Q: The target is a helix-turn-helix protein from Burkholderiales.

Target sequence: MDAALAKAIFWVSHEDKVLTPRQRKVVNLLLDAGPNGFEGGMNTRKYESVGSTSRATASRELIELEDMGLLCKVGGGRSTRYYLNIPGWGPADQASSDTPFHDG

Starting binder: DDEKLEDFITLFVIDIFDKNWEKFKGMTFEDFEKWVMENIDEYVEKFRERFNIGESLREIIRKRMYRKMLDGYDWFLEDYAEELEEEEEEQ

Structure prediction before any mutation:
């Protein structure tokens, strides 16, 4: 899929959501990176760095993005990562739809 | 866009640290720098392939990635050590 098209569809789907400029920047970085972008997804360290913010703000803004449905959380505790909520853009080992459907 | 390229390199470097921190925490800085020199060209090529970036930017990406890894060494390892301690307390 064309990355520009996927990005346009994503924002149309979430046009009712209100994001800070930092949140929008980070979501756009993930969209521009594409479905195979960053193996570890987004996490607090990455968000702090590219968003130029504190650890606490980064954690809160990521949780807000998940609550709004823009990101999906994967893992737990220290292994928590976030991926765009787009089918096929999650971690490679999350491909549950790859299981063959056996209807005879 | 130069700001987007810089941010992509930062995010990619953090992935390298996330994946390799167990190995890196056992190194001296001198061992780490040697490891980076031996492996950086492979990571640069992976980066270029992943983001469909042409050959003309190879040396810029290499220099920035190298610098980010060396400048970030102590900070990343300290950050991981703190997170590991928090995980153990939650168990």
């Amino acid at each position: 899929m064309d990355a520009a098209l996927a990005k346009a569809i994503f924002w149309v789907s979430h046009e009712d959501k209100v994001l800070t400029p930092r949140q929008r920047k980070v979501v756009n970085l993930l969209l521009d990176a594409g479905p195979n972008g960053f193996e570890g997804g987004m996490n607090t360290r990455k968000y702090e760095s590219v968003g130029s913010t504190s650890r606490a703000t980064a954690s809160r803004e990521l949780i807000e993005l998940e609550d709004m449905g823009l990101l999906c959380k994967v893992g737990g505790g220290r292994s928590t990562r976030y991926y765009l909520n787009i089918p096929g853009w999650g971690p490679a080992d999350q491909a549950s739809s790859d299981t063959p459907f056996h209807d005879g | 866009d130069d700001e987007k390229l810089e941010d992509f390199i930062t995010l990619f470097v953090i992935d390298i640290f996330d994946k390799n921190w167990e190995k890196f925490k056992g190194m001296t800085f001198e061992d780490f720098e040697k490891w980076v020199m031996e492996n950086i060209d492979e990571y640069v090529e992976k980066f270029r392939e992943r983001f469909n970036i042409g050959e003309s930017l190879r040396e810029i990406i290499r220099k920035r990635m190298y610098r980010k890894m060396l400048d970030g060494y102590d900070w990343f390892l300290e950050d991981y050590a703190e997170e590991l301690e928090e995980e153990e307390e939650e168990q």

A: All structures and binding effects here are predictions, and experiments might show otherwise.

Q: What do the binder edits F8N and F51T do? F8 touches target L29, D32, A33 and F38, and F51 touches target A33, G37 and F38.

A: Predicted affinity falls sharply. N8 only grazes target L29 and F38, and T51 has no lasting contact. Stripping this largely hydrophobic patch probably explains it, though neither edit is isolated.

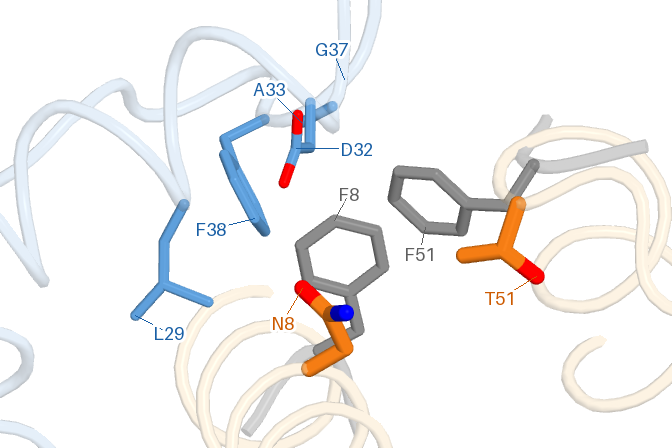
F8N and F51T by target L29, A33 and F38, with old side chains gray, new ones orange and target residues blue. Throughout, dashed lines are the polar contacts of just the one model drawn; the discussion ignores those that don't recur across predictions.

Q: What about F51Y with W75Y? F51 covers that patch, and W75 rests against target R45.

A: The pair is expected to hurt. Y51 hydrogen-bonds to the target's G37 backbone and Y75 to its E48, but binder D15 and R50 lose their hydrogen bonds to the target backbone, which may outweigh those gains.

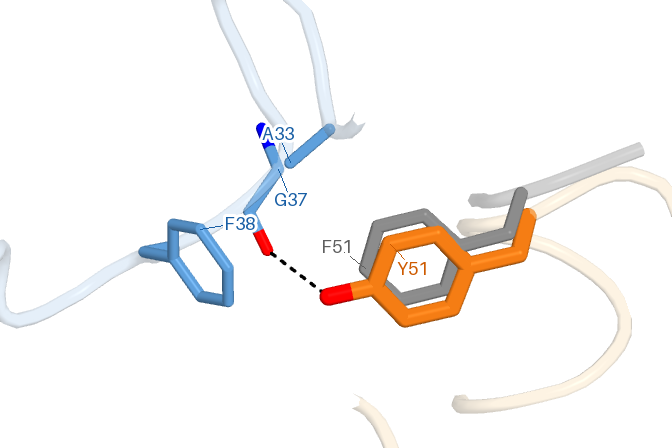
F51Y beside target A33, G37 and F38.

Q: And L84E, where the leucine just brushes target R78?

A: Predicted affinity holds steady. E84 lies against that arginine, apparently adding little.

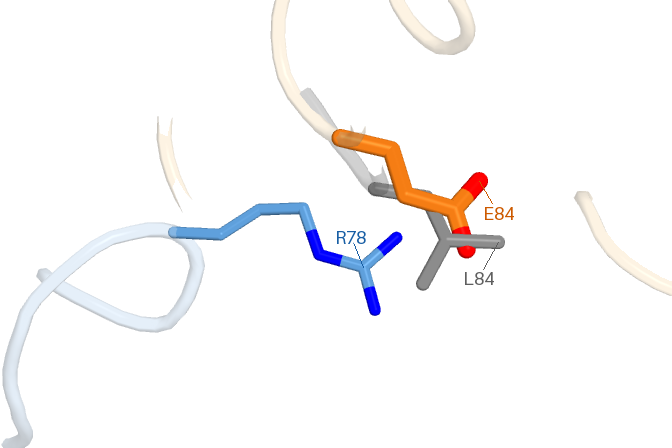
L84E beside target R78.

Q: How do D7I and D79Y fare? D7 salt-bridges target K25 and touches L29 and V50, while D79 bridges target R45 and R55.

A: Predicted binding is weaker. I7 keeps only target L29, and Y79 meets target R45 and hydrogen-bonds to E48. Lost salt bridges may contribute, as may looser packing by binder F8 and T10.

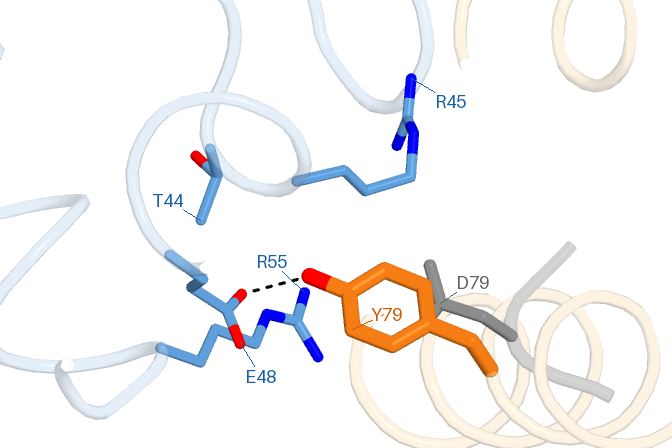
D79Y among target R45, E48 and R55.

Q: What if L84, lightly touching target R78, becomes aspartate?

A: L84D is predicted to be harmless. It gains a salt bridge to that arginine, perhaps too exposed to water to matter.

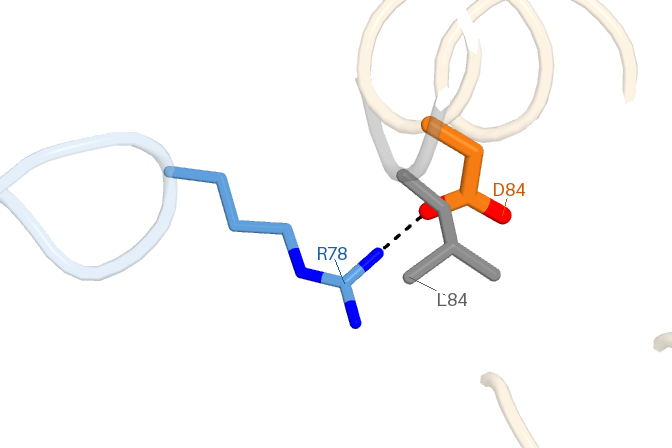
L84D next to target R78.

Q: Next is Y66F with E83L. Y66 has no stable target contact, while E83 salt-bridges target R45, R55 and R78.

A: Predicted affinity hardly moves. F66 stays off the interface and L83 touches only target R78, so the bridges seem dispensable in this design.

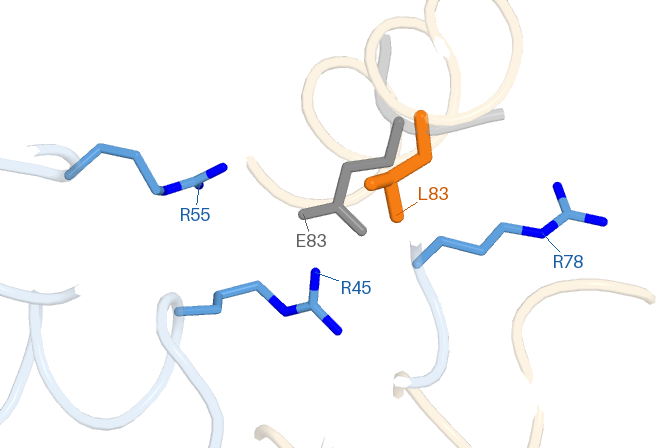
E83L with target R45, R55 and R78.

Q: And E83N alone, replacing the same bridging glutamate?

A: Predicted binding is again similar, though N83 only skims target R45 and R55, supporting that reading. The starting design remains the running best.

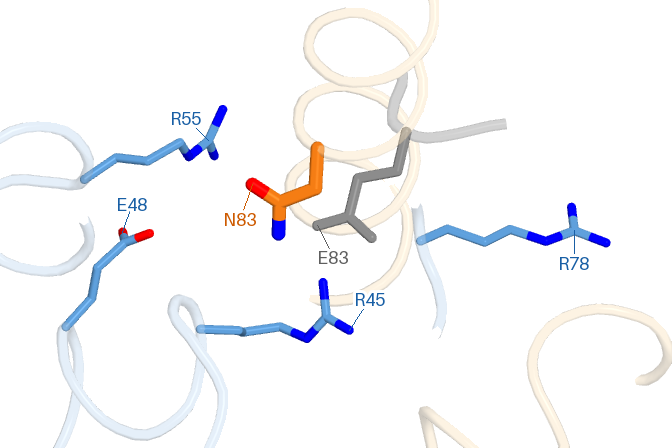
E83N near target R45, R55 and R78.

Q: What does D79R do? The aspartate pairs with target R45 and R55.

A: Predicted affinity rises, and this variant becomes the running best. R79 lies along both arginines, hydrogen-bonds to target T44 and salt-bridges target E48, while binder E86 gains a bridge to target R55. These gains seem to outweigh having a like charge near R55.

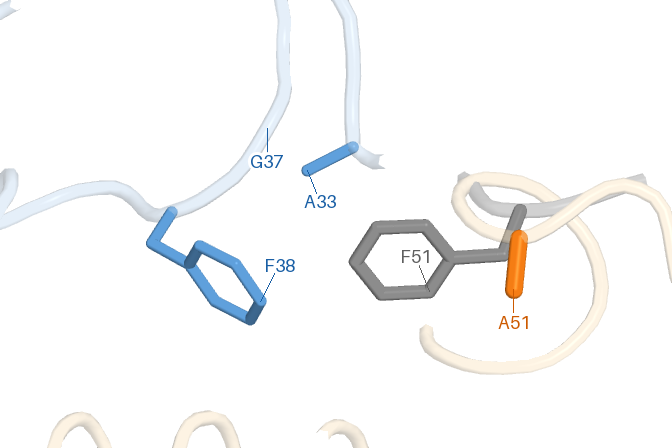
F51A beside target A33, G37 and F38.

Q: That skips the variant just before D79R, still made on the starting design: F51A with E86R. There F51 covers target A33, G37 and F38, and E86 has no steady partner. How does it compare?

A: Predicted affinity decreases relative to the start, so neither edit is kept. Neither new residue holds a target contact, making the lost ring the likelier cause. Only D79R carries forward.

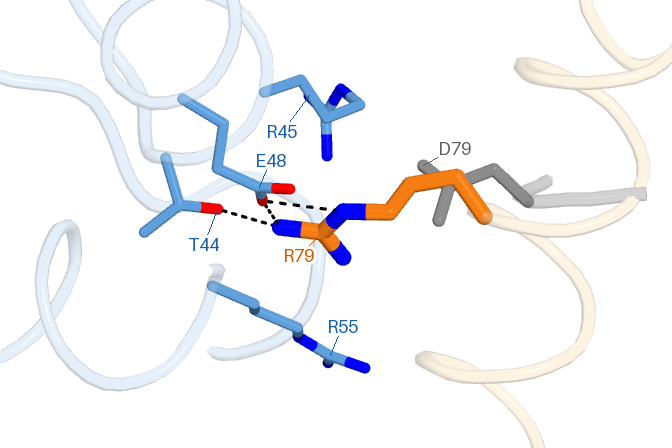
D79R among target T44, R45, E48 and R55.

Q: On that running best, what about D18E with R79E? D18 hydrogen-bonds to target N43 and bridges R45, and R79 engages target T44, R45, E48 and R55.

A: Predicted binding is much weaker. E18 keeps the hydrogen bond but loses the bridge, and E79 scarcely reaches target R55. Either loss could be responsible.

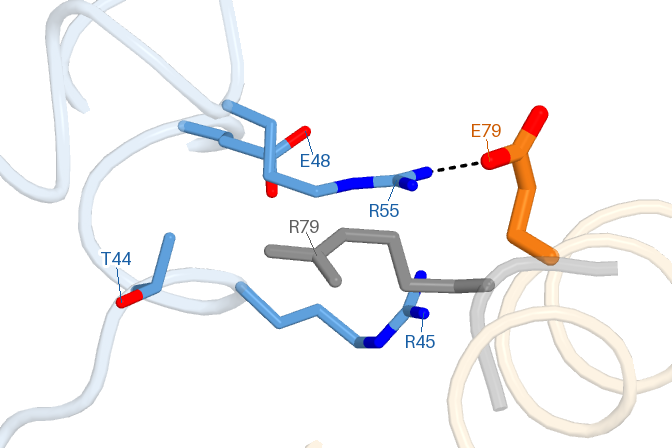
R79E among target T44, R45, E48 and R55.

Q: And L11K? The leucine nestles against target F38, K46 and V50.

A: It is predicted to be very harmful. No reliable bound arrangement emerges, so the new contacts are unknown. Burying a positive charge beside target K46 is probably costly.

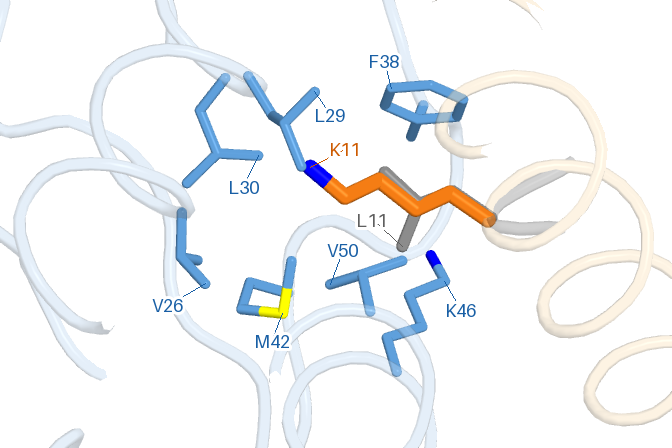
L11K, laid onto the earlier design's pose, among target F38, K46 and V50.

Q: What about L11M at that same site, with F76Q, whose ring leans on target R45?

A: Predicted affinity is essentially unchanged. M11 keeps the leucine's contacts and adds target L29, while Q76 hydrogen-bonds to target R45. Methionine plausibly preserves the hydrophobic fit.

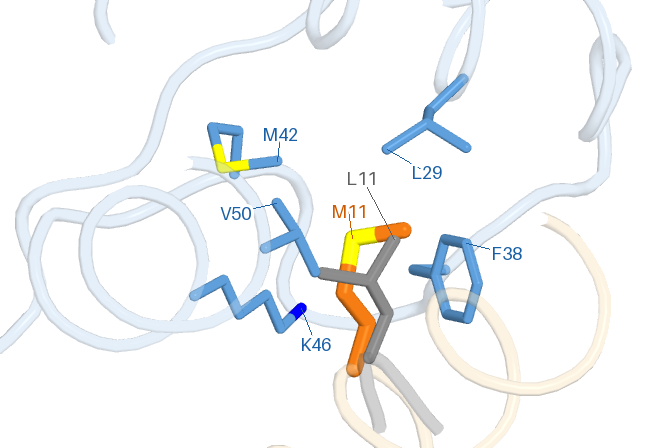
L11M among target L29, F38, K46 and V50.

Q: How does R79H fare, given the arginine's contacts with target T44, R45, E48 and R55?

A: It is expected to hurt. H79 makes only a hydrogen bond to target E48, probably lacking the reach and charge for the rest.

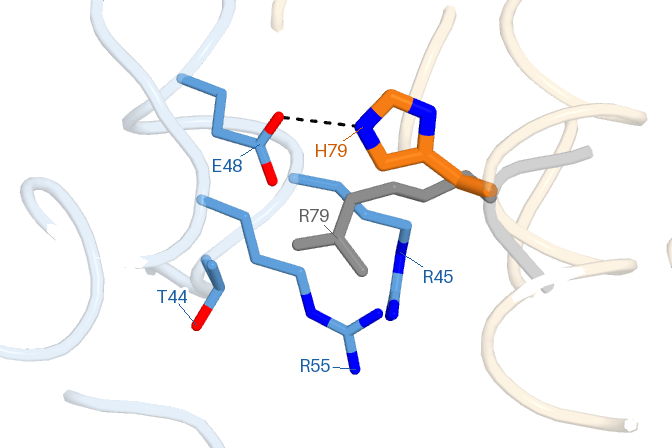
R79H near target T44, R45, E48 and R55.

Q: And K19R, where the lysine salt-bridges target E39?

A: Predicted binding stays level. R19 keeps the bridge and adds some packing, suggesting that either positive side chain serves.

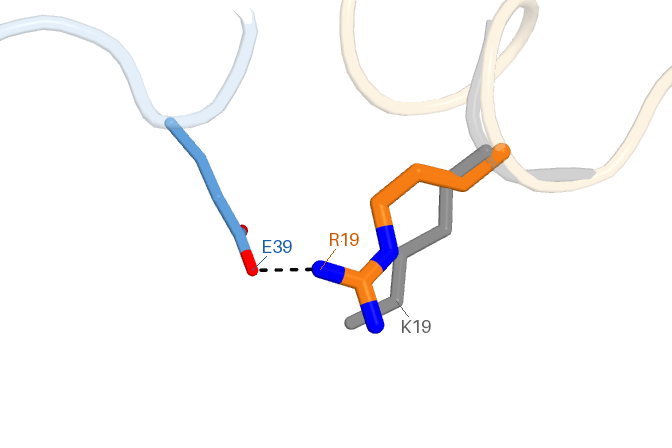
K19R beside target E39.

Q: What about K4E with W75P? K4 salt-bridges target D32, and W75 touches target R45.

A: Predicted affinity increases, and both edits join D79R in the running best. E4 still touches target D32, now as a like charge, and P75 has no lasting target contact. The contacts don't explain the gain, and neither edit can be credited alone.

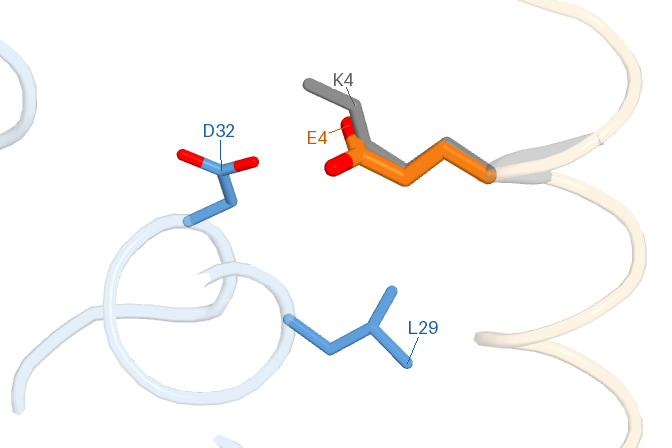
K4E near target L29 and D32.

Q: What does E83N do now? Here E83 bridges target R45 and rests against R78.

A: Predicted affinity falls steeply. N83 touches target R78 without the bridge, and binder Y80 leaves target R45. The same edit is neutral in the starting design, so the glutamate may matter more once binder D79 and W75 no longer hold R45.

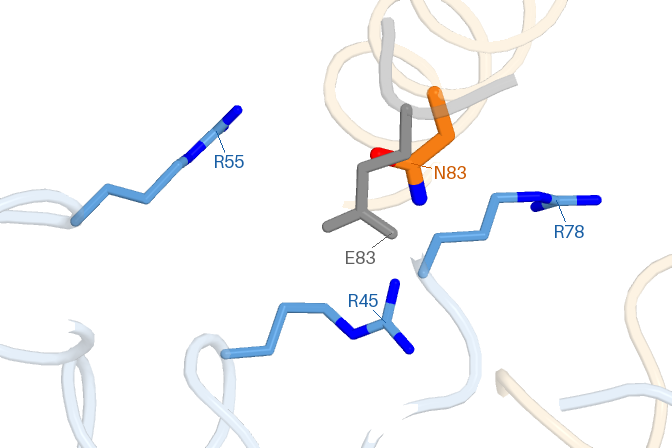
E83N with target R45, R55 and R78.

Q: And F51L, replacing the ring on target A33, G37 and F38?

A: It is predicted to be harmless, leaving the running best as it is. L51 still reaches target A33 and F38, so an aromatic ring appears unnecessary.

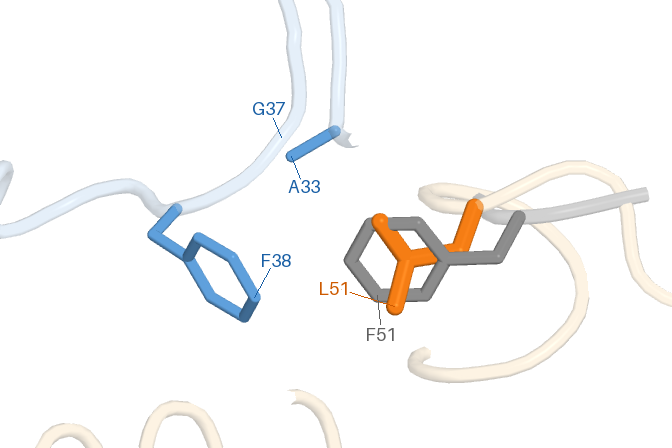
F51L beside target A33, G37 and F38.

Q: What about F51M on that patch, with E87V? E87 salt-bridges target R78.

A: Predicted binding is weaker. M51 keeps the ring's contacts, but V87 has none, and binder R50 loses its hydrogen bond to the target's G37 backbone. Either lost polar contact might account for it.

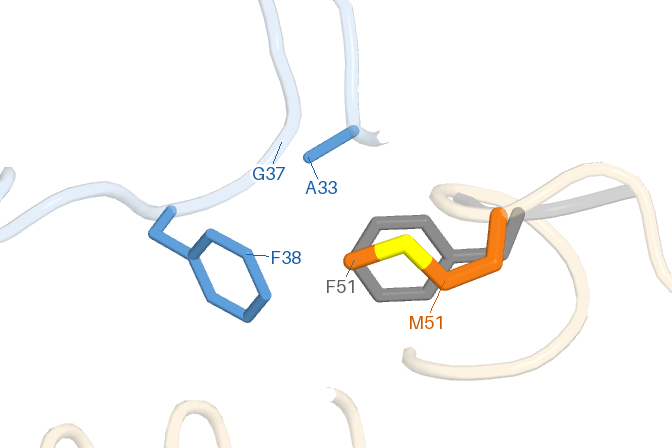
F51M beside target A33, G37 and F38.

Q: Which design is best overall?

A: The one carrying K4E, W75P and D79R, with a confidently modelled interface and far stronger predicted binding than the start.

Final binder: DDEELEDFITLFVIDIFDKNWEKFKGMTFEDFEKWVMENIDEYVEKFRERFNIGESLREIIRKRMYRKMLDGYDPFLERYAEELEEEEEEQ

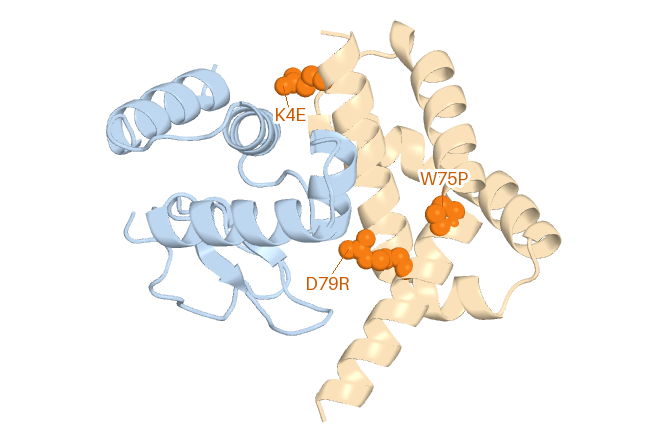
The final complex, with the target pale blue, the binder pale orange and the changed side chains as orange spheres.

Q: What does this target want from a binder?

A: The predictions favor hydrophobic side chains at binder positions 8, 11 and 51, covering the patch around target F38. Phenylalanine suits 8, leucine or methionine 11, and phenylalanine or leucine 51.

Around that core, they favor complementary charges: binder D7, D15 and D18 facing target K25, K46 and R45, and lysine or arginine at 19 facing target E39. On the binder's third helix, arginine at 79 is the only isolated gain, reaching target T44 and E48. Glutamate at 83 matters in the final design, and E4 and P75 are favored as a pair.

They argue against lysine at 11, small or polar replacements on the hydrophobic patch, and histidine in place of R79. They also caution against assuming that an edit harmless in one design stays harmless in the next.